# Redesigning a minibinder against a MIP18 family-like protein

The target is a MIP18 family-like domain-containing protein from Bacillus sp. M6-12.

Target sequence: MENNSMIITNEKQSIIRNILSEVVDPCSVAMGVPLNVLDMGLLKNIEEKENGEVAIHLRITSPMCTMVSYFIKEIEERTNEFPGIGNVICVVDNGIEWEPGMMTKEAVQKRMDYLHSLDRKMSRKIT

Starting binder sequence: SKEEVREELEIILEKAAEGELSLNQAAKALAEVKKEHPDVSKKDVILFIVELSDEMGEFHPADVNFIIEEFKFYAYQQ

A model of the two together, with the target as the first chain:
């Protein structure tokens, strides 16, 4: 692990992570198992730039996610309402790298249980 | 080969577009193709799905997103 990144205070990191735990990934709602940003493993890192701007680096679940701009805006609005954090922006990737193994173990299990329940309910449609 | 995989994925996506397969069934079938071709990466499959769905023009972006996410979960299950 290299120590060549900008340092963010523990207080700022804790506040931001708490906010992220309150933001539900809208694609997870569409998939039937509402899960927050942290449980989904969307957070890559949080960096504070030299100009005081805070960048929240996110990996999104798919290159075709249509709700990215909405939940990015929600994160930025919530963080910018907190005094003392500074200006916050979200930086997202291309949606290729994310894998279910990046989720918490509990979140993966919930999603897999739901997926299996759908297979059982939909078996009458499979011929 | 990548070409064989792409052709198999196209057939599955065509069936989904025609209503023969649900989006969930299509995603599961796409994951089975990946399993049978370990020489083709998950990344390549995802890129083929995006490319093929765009060429076909029969899917809403949200449906393609659903297919890709479900593909990732079915592939992870393997």
């Amino acid at each position: 692990m290299e120590n060549n990144s900008m340092i963010i205070t523990n207080e700022k990191q804790s506040i931001i992570r708490n906010i992220l735990s309150e933001v539900v990934d809208p694609c997870s709602v569409a998939m039937g198992v509402p899960l927050n940003v942290l449980d989904m493993g969307l957070l890559k890192n949080i960096e504070e730039k030299e100009n005081g701007e805070v960048a929240i680096h996110l990996r999104i679940t798919s290159p075709m996610c249509t709700m990215v701009s909405y939940f990015i805006k929600e994160i930025e609005e919530r963080t910018n309402e907190f005094p003392g954090i500074g200006n916050v922006i979200c930086v997202v990737d291309n949606g290729i790298e994310w894998e279910p193994g990046m989720m918490t173990k509990e979140a993966v299990q919930k999603r897999m249980d739901y997926l299996h329940s759908l297979d059982r309910k939909m078996s009458r449609k499979i011929t | 080969s990548k070409e064989e995989v792409r052709e198999e994925l196209e057939i599955i996506l065509e069936k989904a577009a025609e209503g023969e397969l649900s989006l969930n069934q299509a995603a599961k079938a796409l994951a089975e193709v990946k399993k049978e071709h370990p020489d083709v990466s998950k990344k390549d499959v995802i890129l083929f799905i995006v490319e093929l769905s765009d060429e076909m023009g029969e899917f809403h972006p949200a449906d393609v997103n659903f297919i890709i996410e479900e593909f990732k979960f079915y592939a992870y299950q393997q």

All structures and binding effects described here are computer predictions, not measurements.

## K43R and Q77M

The starting binder is the first template. Its K43 (helix 3) rests against target I96, while Q77 (helix 4) touches target M112 and hydrogen-bonds to H116. With K43R and Q77M, predicted binding is essentially unchanged, so the template stays. Arginine preserves the I96 contact, whereas methionine only grazes target L115 and H116, suggesting that the glutamine's hydrogen bond is dispensable.

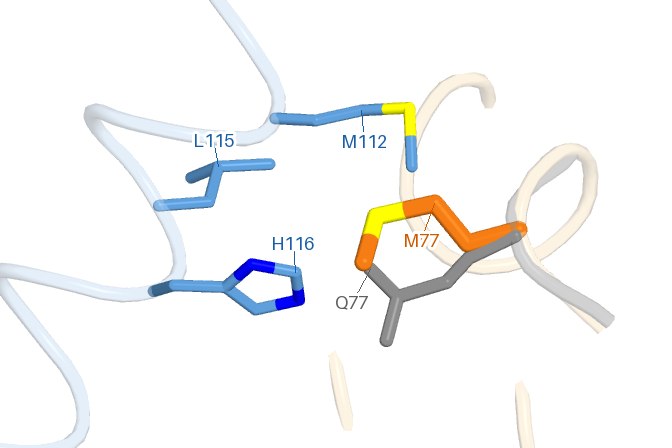
Q77M beside target M112, L115 and H116, with the old side chain gray, the new one orange and target residues blue. These views use one predicted model apiece and draw its polar contacts as dashes; the discussion ignores those that don't recur across predictions.

## N65F and F73Y

Both replacements lie in helix 4. N65 hydrogen-bonds to target S62 and the C65 backbone and touches M64; F73 nestles among target W98, P100, M103 and R111. The design is predicted to bind far worse. Tyrosine keeps those neighbors and adds target L115. F65 reaches target C27 and M31 but cannot form asparagine's hydrogen bonds, a plausible cost, although the tyrosine hydroxyl may also contribute.

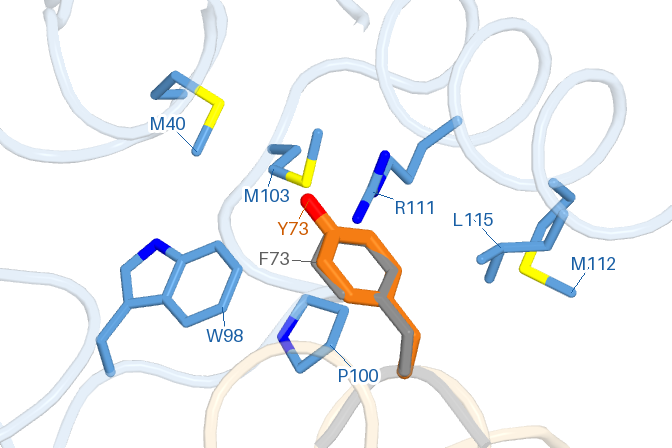
F73Y with target W98, P100, M103 and R111.

## A62G and F73L

A62, in helix 4, brushes target T66, and F73 lies against the target's W98 patch. Together, A62G and F73L are predicted to impair binding greatly. Glycine makes no lasting contact, and leucine meets target P100, M112 and L115 but loses W98, M103 and R111. Leucine may fill the site less well than a flat ring, and glycine may destabilize the helix.

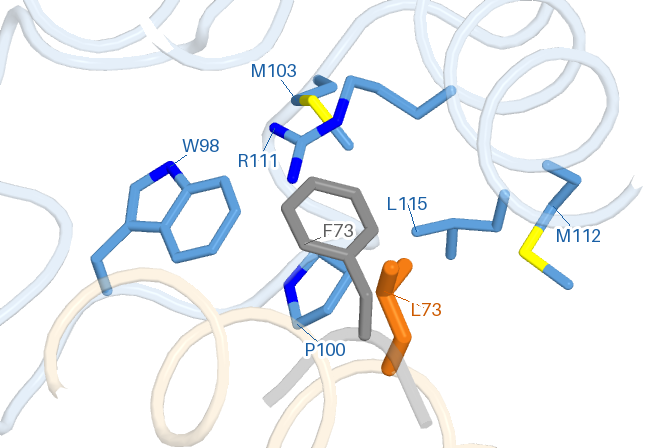
F73L among target W98, P100, M103, M112 and L115.

## K43L and F73Q

This design replaces K43, next to target I96, and F73, next to target W98 and M103. It is predicted to bind much worse. No reliable binding arrangement emerges, so the new contacts cannot be read. Chemically, a polar glutamine seems ill suited to the largely nonpolar surroundings of position 73.

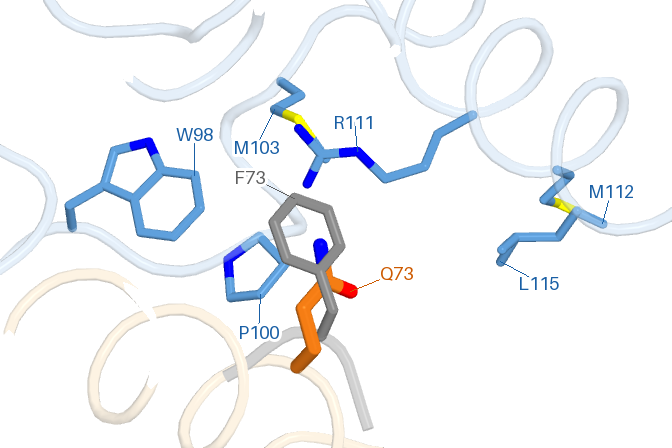
F73Q with target W98, P100, M103 and R111.

## K28R and K72E

K28 (helix 2) forms a salt bridge with target D119. K72 (helix 4) hydrogen-bonds to the backbone of target T61, G95 and W98 and leans on W98 and P100. The replacements are predicted to impair binding. Arginine keeps the salt bridge, but E72 only touches W98. The likely problem is that backbone carbonyls welcome lysine's positive amino group, while glutamate has no hydrogen to donate.

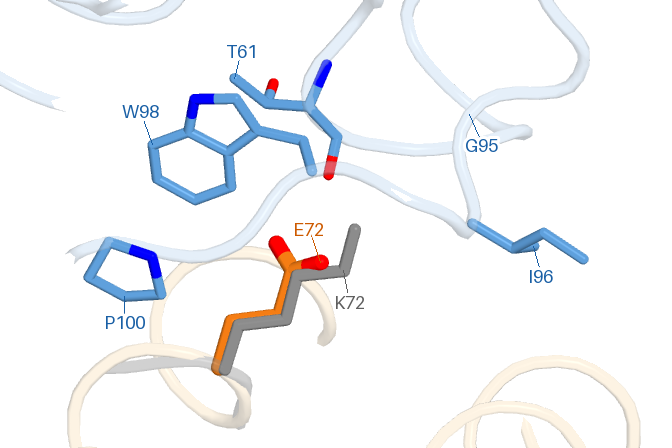
K72E near target T61, G95, W98 and P100.

## F73L and Y74H

Beside F73 and its target W98 patch, binder Y74 touches target L115 and hydrogen-bonds to D119. With both replaced, the design is predicted to bind far worse. Leucine again misses W98 and M103, and the shorter histidine finds no stable partner. Weakening adjacent anchors probably explains the size of the drop.

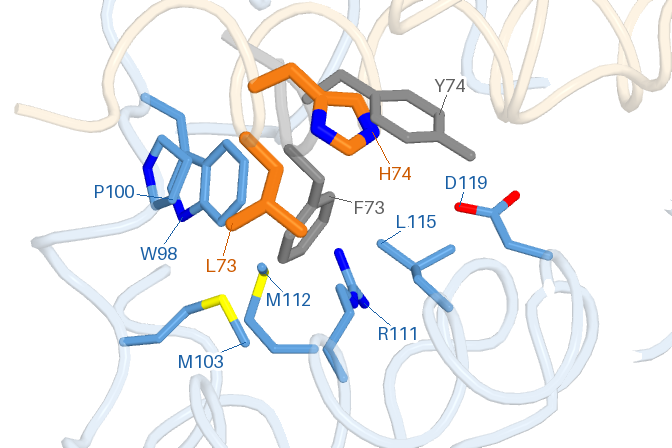
F73L and Y74H with target W98, M103, L115 and D119.

## E70L and Y74F

E70, in helix 4, touches target M31 and pairs with R111, while Y74 bonds to target D119. E70L and Y74F are predicted to impair binding. Leucine contacts target M31 and L115, F74 disengages, and the binder shifts. Losing the carboxylate and hydroxyl may remove interactions that hold the helix in place, even though binder E69 now pairs with R111.

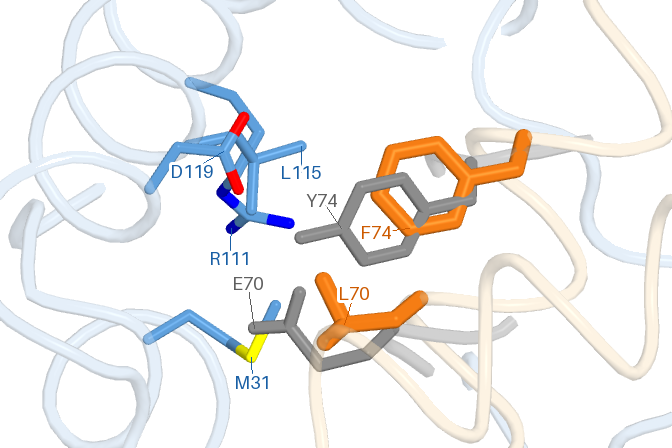
E70L and Y74F with target M31, R111, L115 and D119.

## V64I and Q77M

Binder V64, in helix 4, contacts target M64, and Q77 meets target M112 and H116. This design is predicted to bind about as well as the template, which is retained. Isoleucine still meets M64 and methionine touches M112. Again, the H116 hydrogen bond appears to matter little.

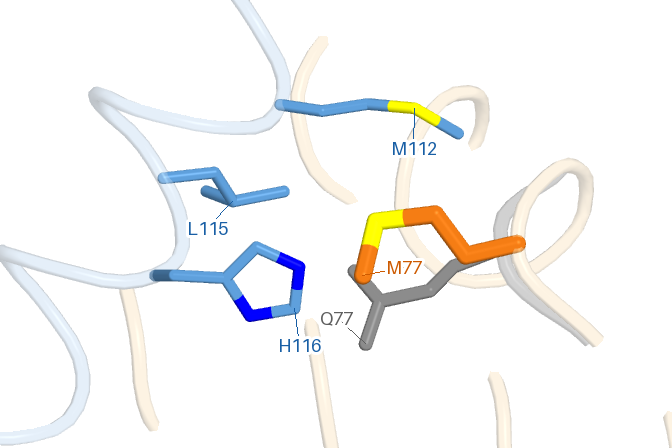
Q77M with target M112, L115 and H116.

## P61H and Q77W

Binder P61, early in helix 4, skims target M64 and T66; Q77 sits by target M112 and H116. The pair of replacements is predicted to impair binding. Histidine settles against M64 and tryptophan covers target P100, V108 and M112. However, binder Y76 loses V108, and the E70 salt bridge and Y74 hydrogen bond disappear. The bulky indole may displace useful contacts.

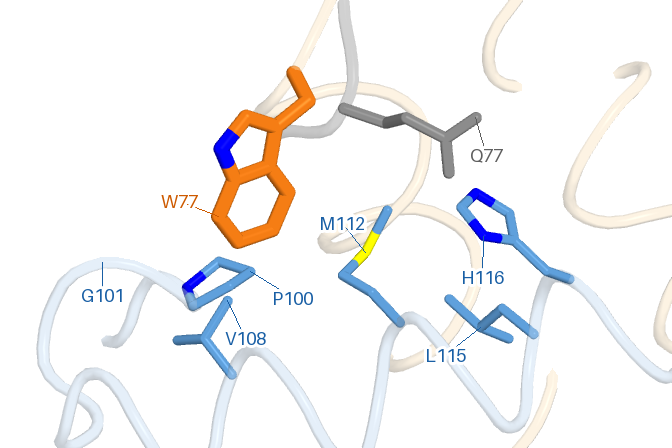
Q77W with target P100, V108, M112 and H116.

## S22L and N24W

Binder S22, in a loop, and N24, in helix 2, lie just within reach of target M122; N24 also brushes L115 and D119. S22L and N24W are predicted to leave binding much the same and are not kept. Both new side chains contact M122, and tryptophan also lies against L118 and D119. The contacts do not explain the lack of gain.

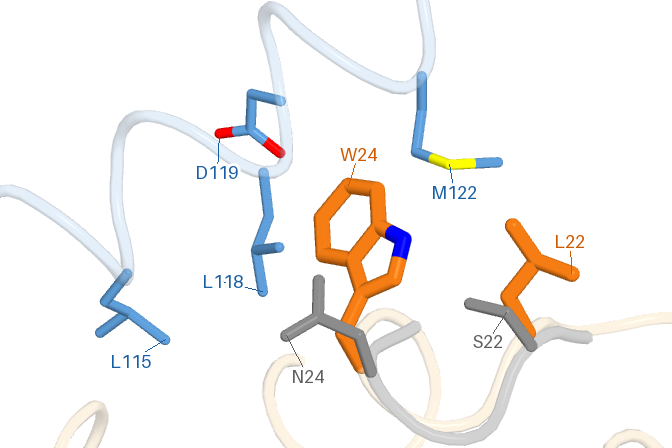
N24W and S22L with target L118, D119 and M122.

## K42A and E70D

K42 (helix 3) has a marginal contact with target E99, and E70 meets target M31 and R111. Shortening both has little predicted effect on binding, and the template stands. Alanine loses touch with the target, while aspartate gives up M31 but keeps the R111 salt bridge as the binder shifts. Charge may matter more than length at position 70.

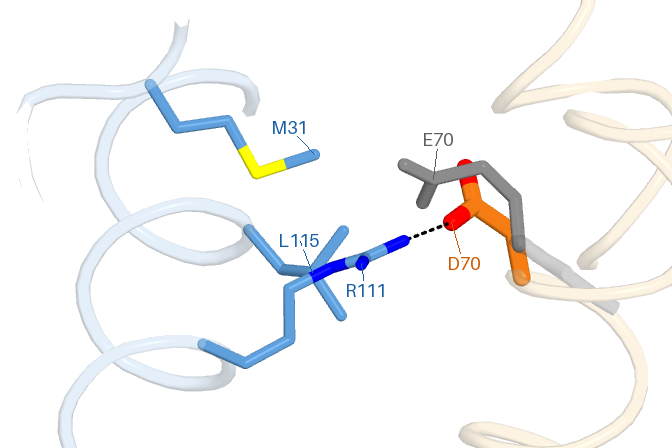
E70D with target M31, R111 and L115.

## K43L and F73L

Leucines replace K43, beside target I96, and F73, beside target W98, P100, M103 and R111. The design is predicted to bind far worse. L43 maintains the I96 contact, but L73 once more lacks W98 and M103. That recurring loss makes position 73 the likelier cause.

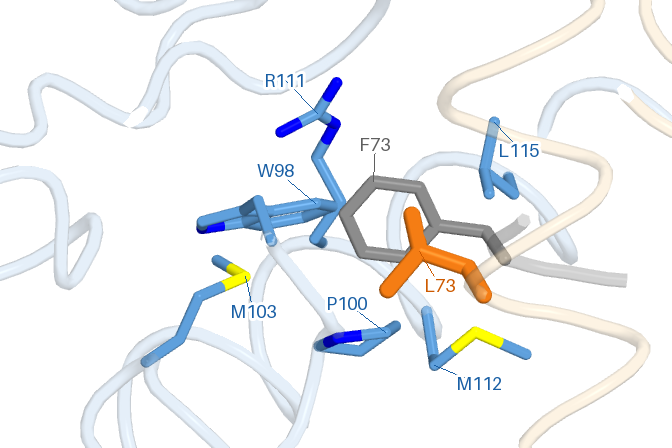
F73L with target W98, P100, M103, R111 and M112.

## A62Q and E69V

In helix 4, A62 grazes target T66, while E69 touches target M31 and T61 and hydrogen-bonds to T61. These replacements are predicted to improve binding, and the design becomes the template. Glutamine makes only light contact with T66; valine keeps both neighbors without the hydrogen bond. Avoiding a partly buried charge beside M31 may help, though neither replacement is tested alone.

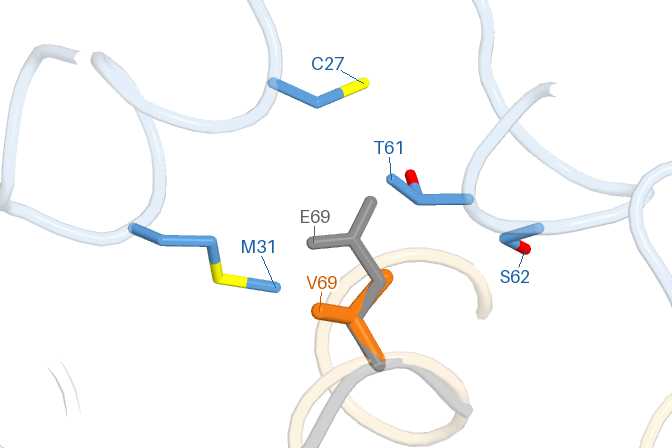
E69V with target C27, M31, T61 and S62.

## V50M and V69I

In the new template, V50 (helix 3) contacts target M64, and V69 contacts target M31 and T61. Enlarging both yields a design predicted to bind similarly, so the valines stay. Methionine adds target P63 and isoleucine adds C27 and S62, but binder I68 loses S62. The extra bulk may largely redistribute existing packing.

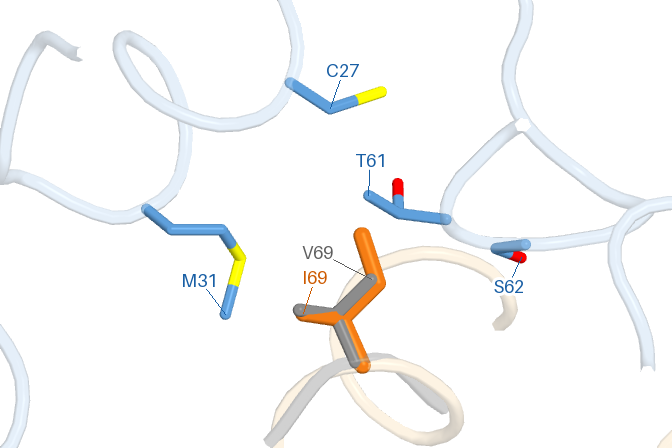
V69I with target C27, M31, T61 and S62.

## E4I and N24L

E4, in helix 1, has no persistent contact with the target, and N24 lightly touches target L115 and L118. The design is predicted to bind better, and both replacements enter the template. I4 remains uninvolved, while leucine lies against target L118 and M122. This hydrophobic match is the likelier explanation, although an indirect effect of E4I remains possible.

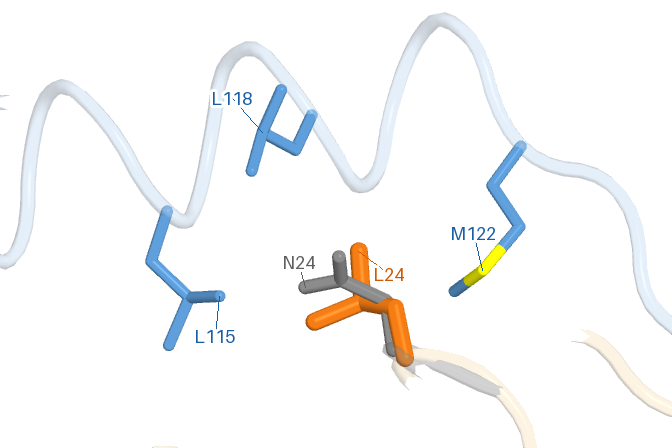
N24L with target L115, L118 and M122.

## K42F and F73A

K42 now forms a salt bridge with target E99, and F73 contacts target M112 as well as the W98 patch. K42F and F73A are predicted to impair binding severely. F42 has no regular partner, and alanine scarcely reaches target P100. The vacated site and the lost charge pair probably both contribute.

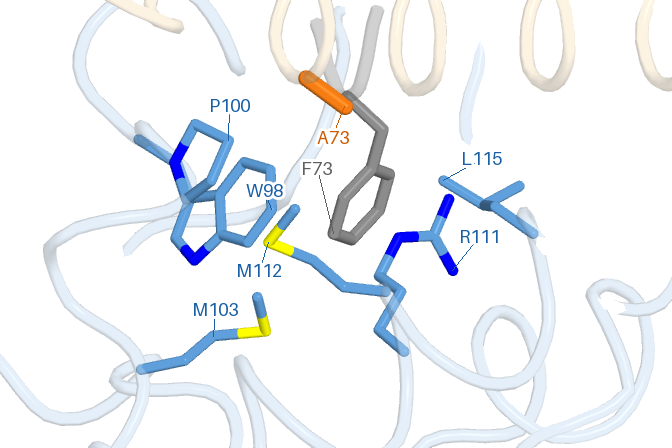
F73A with target W98, P100, M103, R111 and M112.

## L24F and F73Y

L24 rests against target L118 and M122, and F73 spans target W98, P100, M103, R111 and M112. With L24F and F73Y, the design is predicted to bind worse. F24 disengages, tyrosine retains only R111, and the binder's K28 and K42 salt bridges vanish. Either replacement could disturb the fit; since tyrosine kept its neighbors when paired with N65F, it does not always lose them.

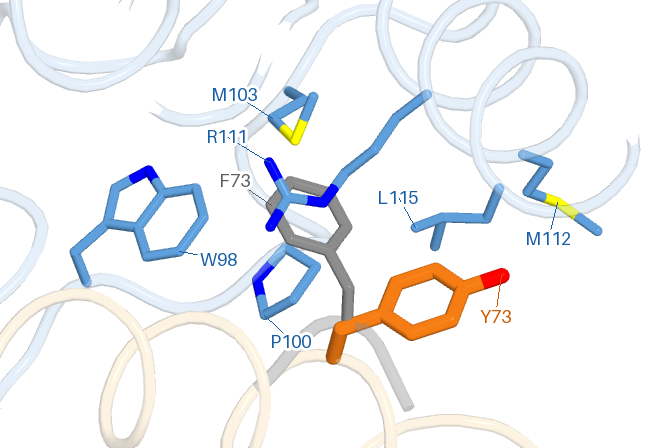
F73Y with target W98, P100, M103, R111 and M112.

## The final design

The best design carries E4I, N24L, A62Q and E69V. It is predicted to bind far better than the starting binder, with a confidently modelled interface.

Final binder sequence: SKEIVREELEIILEKAAEGELSLLQAAKALAEVKKEHPDVSKKDVILFIVELSDEMGEFHPQDVNFIIVEFKFYAYQQ

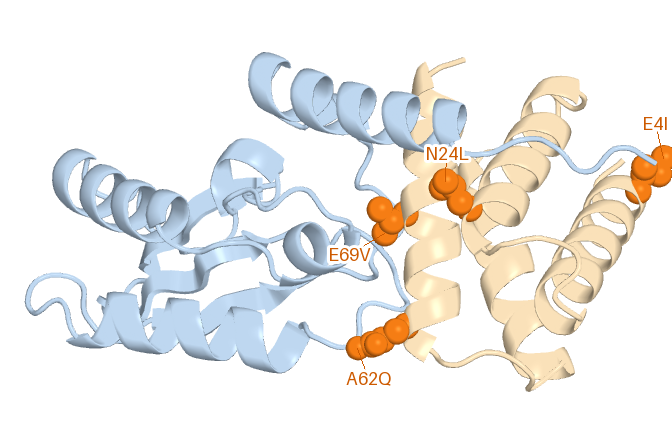
The final complex, with the target pale blue, the binder pale orange and side chains that differ from the start as orange spheres.

## What this target wants from a binder

The predictions favor an interface carried by helix 4, centered on phenylalanine at binder position 73 against target W98, P100 and M103. Every design replacing it is predicted to bind worse, although each also carries another replacement.

Around it, the models favor specific polar partners: binder N65 for target S62 and the C65 backbone, K72 for the backbone around T61 and G95 to W98, an acidic residue at 70 for R111, and Y74 and a basic residue at 28 for D119.

Aliphatic side chains appear to suit binder position 69, beside target M31, and position 24, where leucine meets target L118 and M122. Binder I46, V50, V64 and I68 cover the target's P63 and M64 region, while Y76 covers P100, V108 and M112.

The predictions argue against shrinking F73, reversing the charge of K72, removing the polar groups at 65, 70 and 74, or adding large rings merely to gain contact.